# Interface mutations in a nanobody modelled against a CGNR zinc finger protein

Target, a zinc finger CGNR domain-containing protein from Actinomycetes: MLDACYTESGVQVAVDLANTLKPVKGEDSLETVEQLRDFLDDHPPAWPARPAPRLTRTDLAEVRALRAAVRAVLERASTDAAGTAALINDGLRRARATPALRHDRERWWTEVTADTDRCAAHLAVTTLSALASVIATLGPARLGVCAGQNCRGTFVDLSRNGSKQFCTRACAHRASVAAYRSRRSPR

Starting binder, a 124-residue nanobody (VHH): QVQLVESGGGLVQPGGSLRLSCAASGFPFNLFAMNWVRQPPGKGLEWVSAISASGRKTYYADSVEGRFTIIRDNDKKMVYLQMTSLKTEDTAVYYCARVIYSVDMKEVPEIPPEGQGTQVTVSS

This is the structural model for those sequences.
């Protein structure tokens, strides 16, 4: 069983990775090795740091493939159970995901680690194991795509009631304003 | 158990300075981006500042940019807010919070503040 704080962190990484692609605006903030470095610098791993690796175009290609899988999980979890399970399980298998028992002076916890040095493997373990945990404990309806007309941002709803429909408060506000205006449009 | 303890607040005159501290424990601090949010008298929470998990990226509300500096120390599990050129409008209870459940770091987190906060009062 993953630690709750570890799951929360992994969900944030998964959503941030998926949202490096903004299909409505046509923006992609994960097109270069430098952009991948910036992403990794914002999401340090939970395991002991290795020396700063030299990132390659192969690393970028692998992380972009993971992004597609993570985005597909977020988009399809509630409508395609078998496909979602396959995406997660295949990604974890390729990363050689390994359950690990950890401890420090005060507590024990479990986590999932990658048994390779590839950055895509570490990201796969971090993101896919967290999404699997959310699906298993809270259900697939917690994963979603923003209901906003001009936004396809992904999100995970970890709130008590699980009623989130928009990726940000800004998107929710824009949708509310648009609905009000459409009811009052001049004829 | 997640624990965030804010300190360093007080009474200052306009134009003064304060440094707020936030001591974190009970979670893997280095995995989380952190916020400062504030609650002015009689108002709801306002987002103030955020810092990425590594500390390399910082973000500020327009109302505080240029006056406030957010800093973190992952070894000591501390977040700080260095405030200068304080204004009466900065009067509030200040909380640090983990950035979770958010697509945009520039938002009040969906989780309620986990600490008691620290009072900052800017008055003549």
């Amino acid at each position: 069983m993953l630690d709750a704080c570890y799951t929360e962190s992994g969900v944030q990484v998964a959503v941030d990775l998926a949202n490096t692609l903004k299909p409505v605006k046509g923006e992609d903030s994960l097109e270069t090795v430098e952009q991948l470095r910036d992403f990794l610098d914002d999401h340090p791993p939970a395991w002991p740091a290795r020396p700063a690796p030299r990132l390659t175009r192969t690393d970028l290609a692998e992380v972009r493939a993971l992004r597609a899988a993570v985005r597909a999980v977020l988009e399809r979890a509630s409508t395609d159970a078998a496909g979602t399970a396959a995406l997660i399980n295949d990604g974890l298998r390729r990363a050689r995901a390994t359950p690990a028992l950890r401890h420090d002076r005060e507590r024990w916890w479990t986590e999932v680690t990658a048994d390779t040095d590839r950055c895509a493997a570490h990201l796969a373990v971090t993101t896919l194991s967290a999404l699997a945990s959310v699906i298993a404990t809270l259900g697939p309806a917690r994963l979603g795509v923003c209901a906003g007309q001009n936004c396809r941002g992904t999100f995970v709803d970890l709130s008590r009631n699980g009623s989130k429909q928009f990726c940000t408060r800004a998107c929710a506000h824009r949708a509310s304003v648009a609905a009000y205006r459409s009811r009052r449009s001049p004829r | 158990q997640v624990q965030l303890v804010e300190s360093g607040g007080g009474l200052v005159q306009p134009g003064g300075s304060l440094r707020l501290s936030c001591a974190a424990s009970g979670f893997p601090f280095n995995l989380f981006a952190m916020n400062w949010v504030r609650q002015p008298p009689g108002k709801g929470l306002e987002w103030v500042s955020a810092i990425s998990a590594s500390g390399r990226k910082t973000y500020y509300a327009d109302s505080v940019e240029g006056r406030f500096t957010i800093i973190r120390d992952n070894d000591k599990k501390m977040v700080y807010l260095q405030m200068t050129s304080l204004k009466t409008e900065d009067t509030a209870v200040y909380y640090c919070a983990r950035v979770i459940y958010s697509v945009d770091m520039k938002e009040v987190p969906e989780i309620p503040p986990e600490g008691q906060g620290t009072q900052v009062t800017v008055s003549s």

The target site included helical residues at 5–16 and 41–45, a strand-and-loop segment at 104–111, and residues between 155 and 170. Numbering is sequential along each chain and follows no antibody scheme. All structures and binding outcomes were computed, and none was tested experimentally. Each variant carried binder mutations made on the running best, initially the starting design.

## P28G+R98H

Binder P28 rested against target C5, and R98 formed a salt bridge with target E8. When P28G+R98H was made, predicted binding went down, and the starting design was kept. The variant could not be placed reliably. Glycine may have loosened the loop, while the shorter, mostly neutral histidine was probably a poorer partner for glutamate.

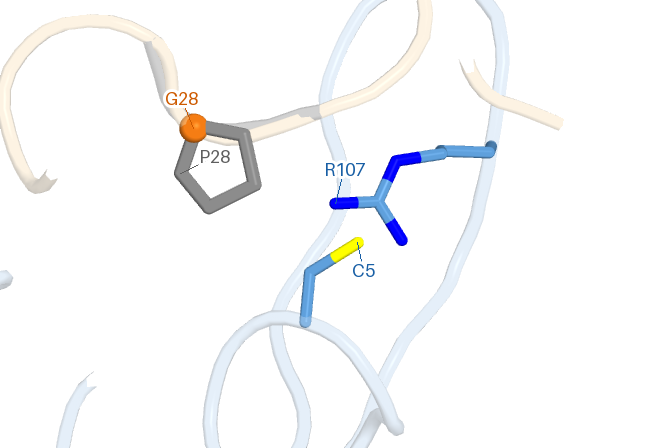
P28G laid onto the earlier pose near target C5 and R107, with the old side chain gray, the new residue orange and target residues blue. Dashes in these pictures mark polar contacts in a single prediction; some don't hold up in repeat predictions, and the text doesn't count them.

## Y101P

Binder Y101 touched target L158 and made a backbone hydrogen bond to target Q12. The predicted effect of Y101P was weaker binding, so it was dropped. No dependable pose emerged, but proline's ring may have prevented the backbone from adopting a shape suited to Q12.

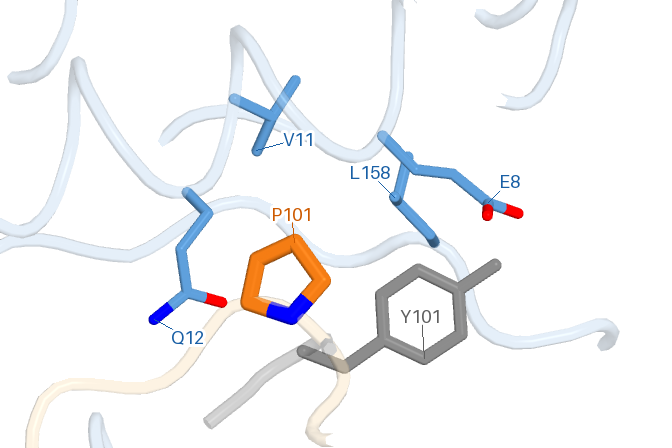
Y101P with target E8, V11, Q12 and L158.

## G26N+L31Y

Binder G26 had no stable contact, while L31 lay against target Y6, S9 and P45. With G26N+L31Y in place, predicted binding rose sharply, and this became the running best.

N26 made backbone hydrogen bonds to target E106 and R107. Y31 packed against target S9, P45 and E111, with a backbone hydrogen bond to S9 and a hydrogen bond to E111. Binder K77 also gained a salt bridge to target D104. Tyrosine plausibly suited this partly polar surface by combining a ring with a hydroxyl, although neither mutation was tested alone.

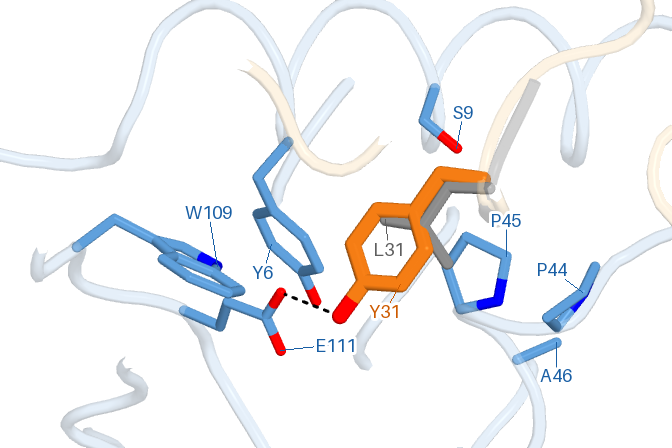
L31Y with target Y6, S9, P45 and E111.

## P28K+R56Q

Binder P28 contacted target C5, and R56 formed salt bridges with target D38 and D42, also bonding to the D38 backbone. Relative to the running best, P28K+R56Q was predicted to bind far worse and was discarded. Its placement was uncertain. Removing a positive charge beside the acidic patch, losing proline's rigidity, or both could have been responsible.

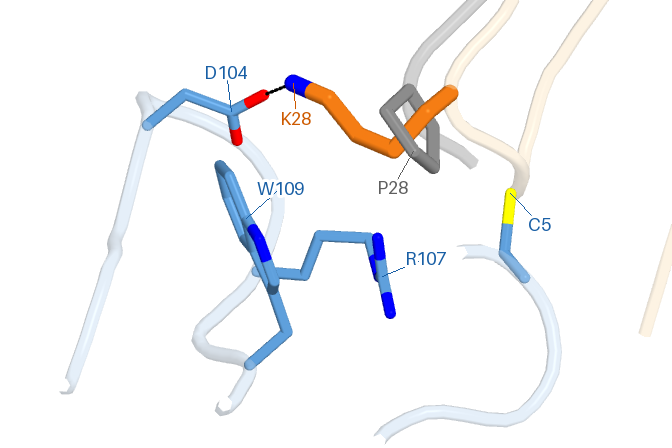
P28K with target C5, D104, R107 and W109.

## S54D

Binder S54 hydrogen-bonded to target D42. When S54D was introduced, predicted binding went down steeply, so serine stayed. Although the model gave no trustworthy pose, repulsion between the new carboxylate and target D41 and D42 was a likely cause.

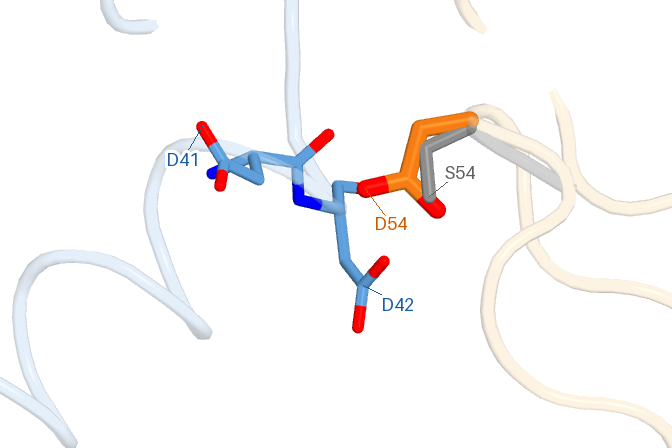
S54D laid onto the earlier pose beside target D41 and D42.

## F32M

Binder F32 packed against target C5, E8 and S9. The expected effect of F32M was much weaker binding, and phenylalanine was retained. The new contacts could not be assigned with confidence. Flexible methionine probably covered this helix face less well than a flat, rigid ring.

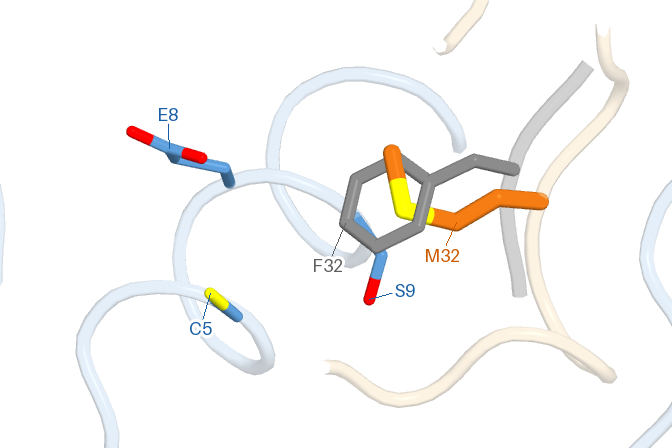
F32M with target C5, E8 and S9.

## Y31E+Y101F

Binder Y31 engaged target S9, P45 and E111, while Y101 touched target L158. With Y31E+Y101F in place, predicted binding fell sharply, and the pair was rejected. No reliable complex was obtained. Glutamate at 31 may have lost ring packing and repelled target E111, though a cost from removing the hydroxyl at 101 could not be excluded.

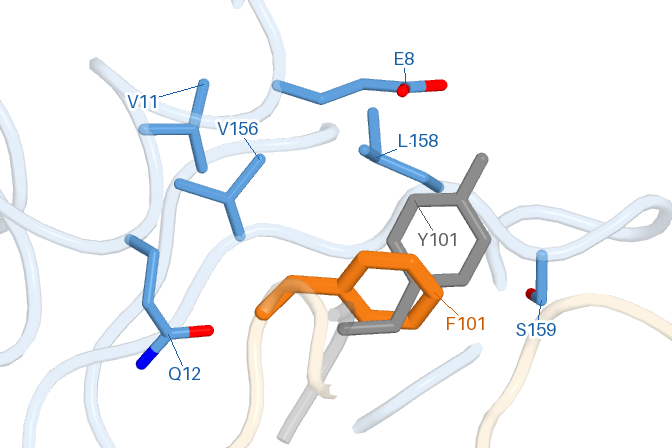
Y101F with target Q12, V156, L158 and S159.

## A53V+Y101G

Binder A53 touched target P44, and Y101 lay against target L158. Relative to the running best, A53V+Y101G was predicted to bind better and was carried forward.

V53 packed against target D42 and P44, and both V53 and binder S54 made backbone hydrogen bonds to D42. G101 made one to target Q12, while binder R56 and K57 lost some contacts. Valine may have filled space more fully, and glycine may have eased the backbone toward Q12, but their contributions were not separated.

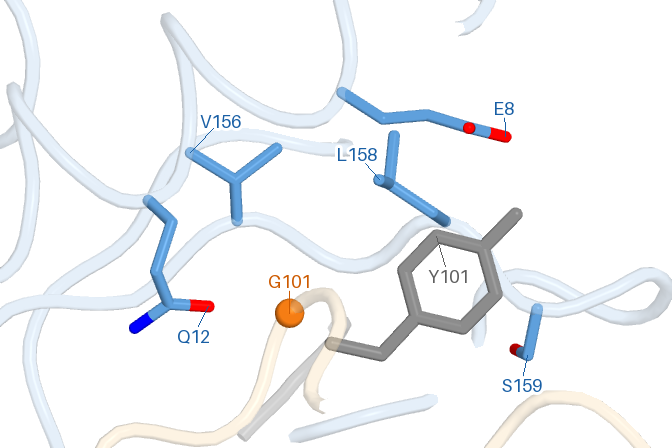
Y101G with target E8, Q12 and L158.

## V53A+I100L

Binder V53 contacted target D42 and P44, and I100 packed against target E8. When V53A+I100L was made, predicted binding went down, and neither mutation was kept. A53 retained only P44, the backbone bonds from binder positions 53 and 54 to D42 disappeared, and L100 merely grazed target E8 and Q12. Both positions may have fitted better with a β-branched side chain.

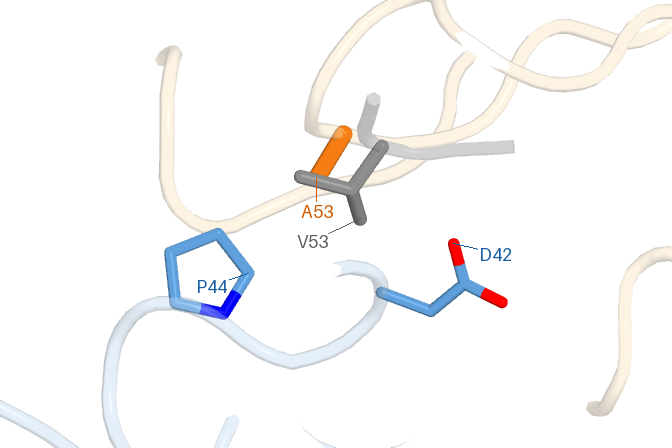
V53A with target D42 and P44.

## V108R

Binder V108 made a backbone hydrogen bond to target R169. The computed effect of V108R was neither stronger nor weaker binding, so valine stayed. R108 packed against R169 but brought two positive charges close together, and these effects may have cancelled.

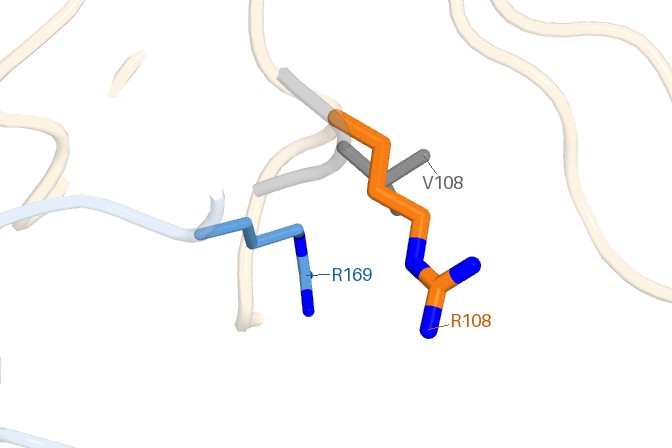
V108R with target R169.

## F32Y+S52G

Binder F32 covered target C5, E8 and S9, and S52 hydrogen-bonded to target D42. With F32Y+S52G in place, predicted binding fell steeply, leaving the running best unchanged.

Y32 kept C5 and hydrogen-bonded to E8, but no longer packed against E8 or S9. G52 made no lasting contact, and binder V53 and S54 lost their backbone bonds to D42. The new hydrogen bond apparently could not offset the reduced packing and the disrupted D42 network.

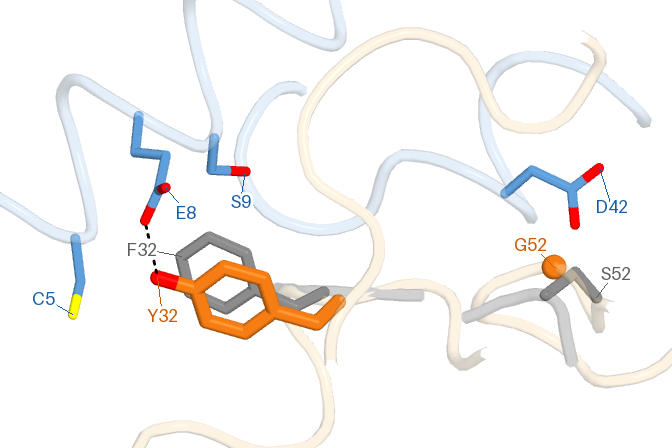
F32Y+S52G with target C5, E8, S9 and D42.

## V103Y

Binder V103 touched target F155, C167 and T168. Relative to the running best, V103Y was predicted to bind better, and the variant took its place.

Y103 packed against target Q12, V15, F155 and K164 and hydrogen-bonded to the backbone of target V156. Binder D104 picked up contact with target T168. The larger ring probably helped by spanning the target's helix and strand, with its hydroxyl serving as a polar anchor.

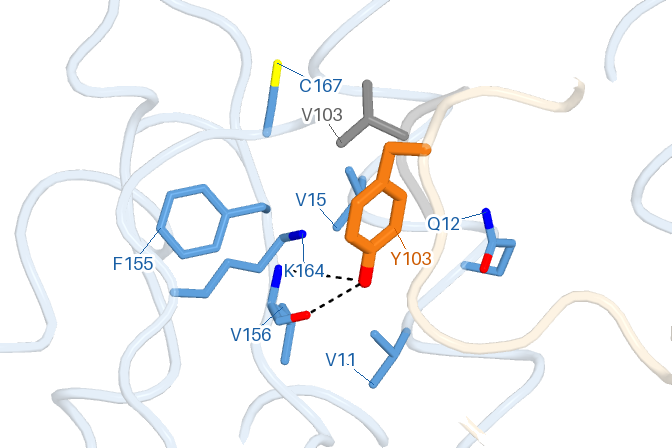
V103Y with target Q12, V15, F155, V156 and K164.

## G101A+Y103L

Binder G101 made a backbone bond to target Q12, while Y103 reached from target Q12 and V15 to F155, V156 and K164. When G101A+Y103L was introduced, predicted binding went down sharply, and the pair was dropped. A101 preserved the Q12 bond and added contact with target L158, whereas L103 shifted to target N19 and C167. Loss of the tyrosine contacts seemed the likelier cause, but was not isolated.

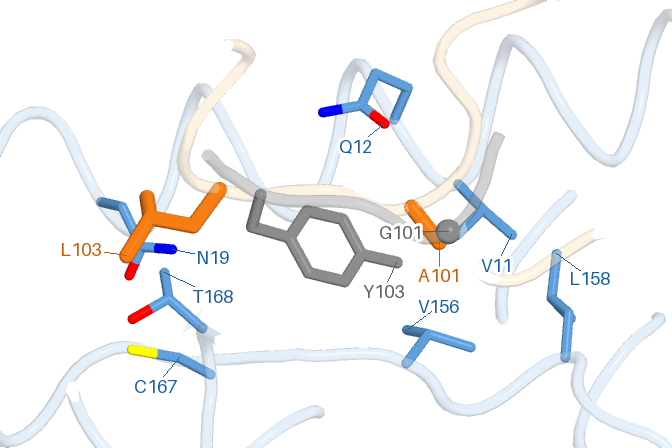
G101A+Y103L with target Q12, N19, L158 and C167.

## N30Y+F32W

Binder N30 only brushed target P44, and F32 packed against target C5 and S9. The predicted effect of N30Y+F32W was much weaker binding, so neither was adopted.

Y30 made only marginal contact with target P44 and W109, while W32 lay against target E8 and S9. Binder Y31 lost its S9 backbone bond and its packing against target E111, and I100 lost target E8. The bulky indole may have displaced these neighbors, although Y30 could also have contributed.

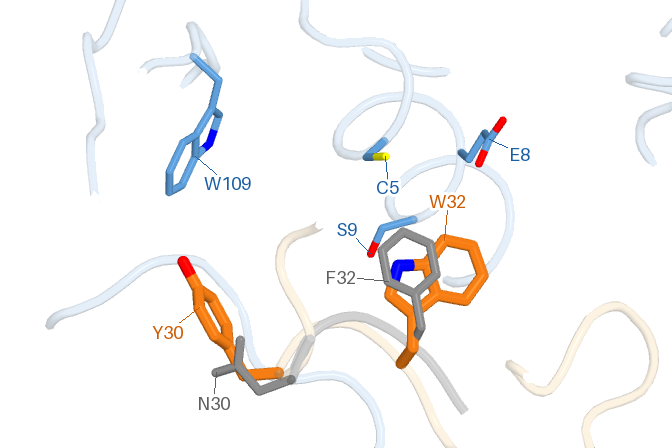
N30Y+F32W with target C5, E8, S9 and W109.

## I100H+Y103M

Binder I100 touched target E8, and Y103 packed between helix and strand while bonding to target V156. With I100H+Y103M in place, modelled binding fell by a large margin, and the running best stood. H100 scarcely reached target E8 and Q12, M103 had no persistent contact, and binder S102 lost its backbone bond to Q12. This part of the loop appeared to have lost its anchoring.

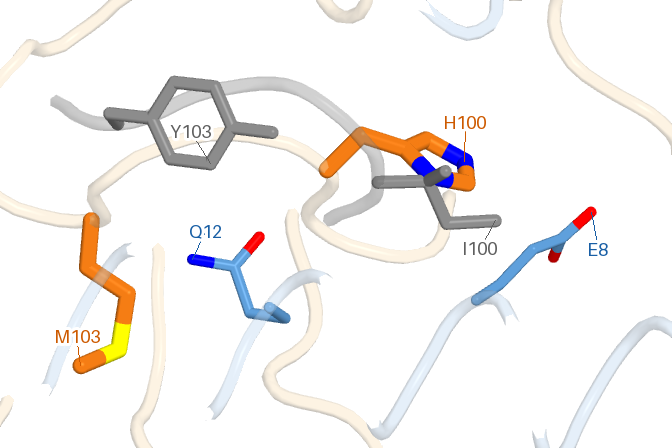
I100H+Y103M near target E8 and Q12, with the old binder laid onto the new pose.

## V53Y+Y103M

Binder V53 engaged target D42 and P44, and Y103 contacted target Q12, V15, F155, V156 and K164. Relative to the running best, V53Y+Y103M was predicted to bind far worse and was set aside. Y53 packed against target D42, H43 and P44 without the backbone bond to D42, while M103 moved to target N19 and C167. The new packing probably could not replace the hydrogen bonds lost at both positions.

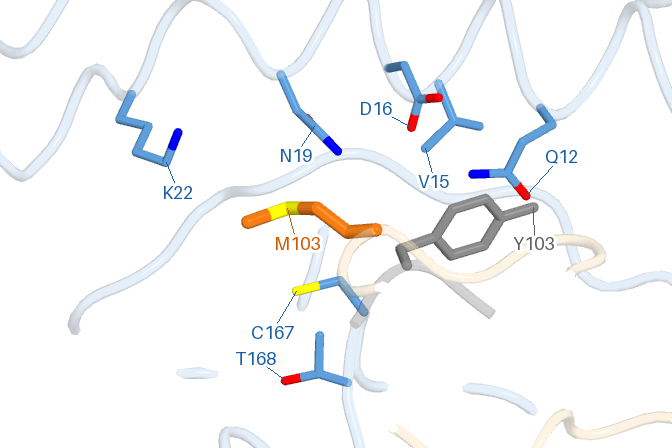
Y103M with target Q12, V15, N19 and C167.

## The resulting design and the target's preferences

The best design overall carried G26N+L31Y+A53V+Y101G+V103Y. It had a confidently modelled interface and was predicted to bind far better than the start.

Final sequence: QVQLVESGGGLVQPGGSLRLSCAASNFPFNYFAMNWVRQPPGKGLEWVSAISVSGRKTYYADSVEGRFTIIRDNDKKMVYLQMTSLKTEDTAVYYCARVIGSYDMKEVPEIPPEGQGTQVTVSS

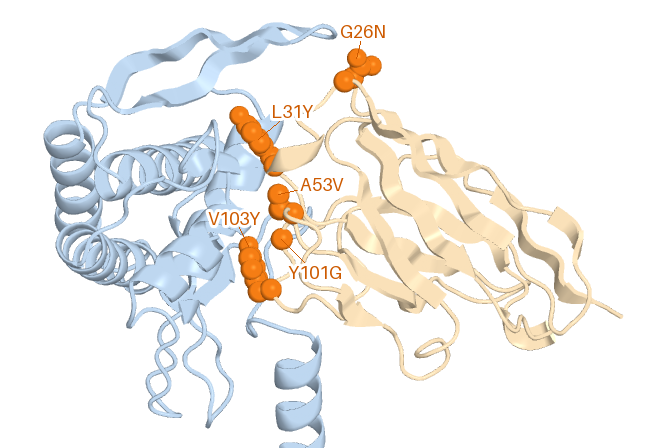
The whole final complex, with the target pale blue, the binder pale orange and side chains that differ from the start as orange spheres.

The predictions favored aromatic binder residues along the target's first helix. Single mutations supported phenylalanine at 32, against target C5 and S9, and tyrosine at 103, where it both packed and bonded to the target V156 backbone. Paired mutations gave less direct support to tyrosine at 31, asparagine at 26, β-branched residues at 53 and 100, and glycine at 101.

The favored designs also met the target's acidic residues with hydrogen bonds and positive charge. Binder S52 and S54 bonded to target D42, R56 and K57 paired with target D41 and D42, K77 with target D104 and E106, and R98 with target E8. Binder position 108 tolerated arginine without benefit.

The predictions argued against aspartate at binder position 54, methionine at 32 and proline at 101. On evidence from pairs alone, they also disfavored glutamate at 31, tyrosine or tryptophan at 32, leucine or methionine at 103, and the tested replacements of P28, S52, R56 and R98.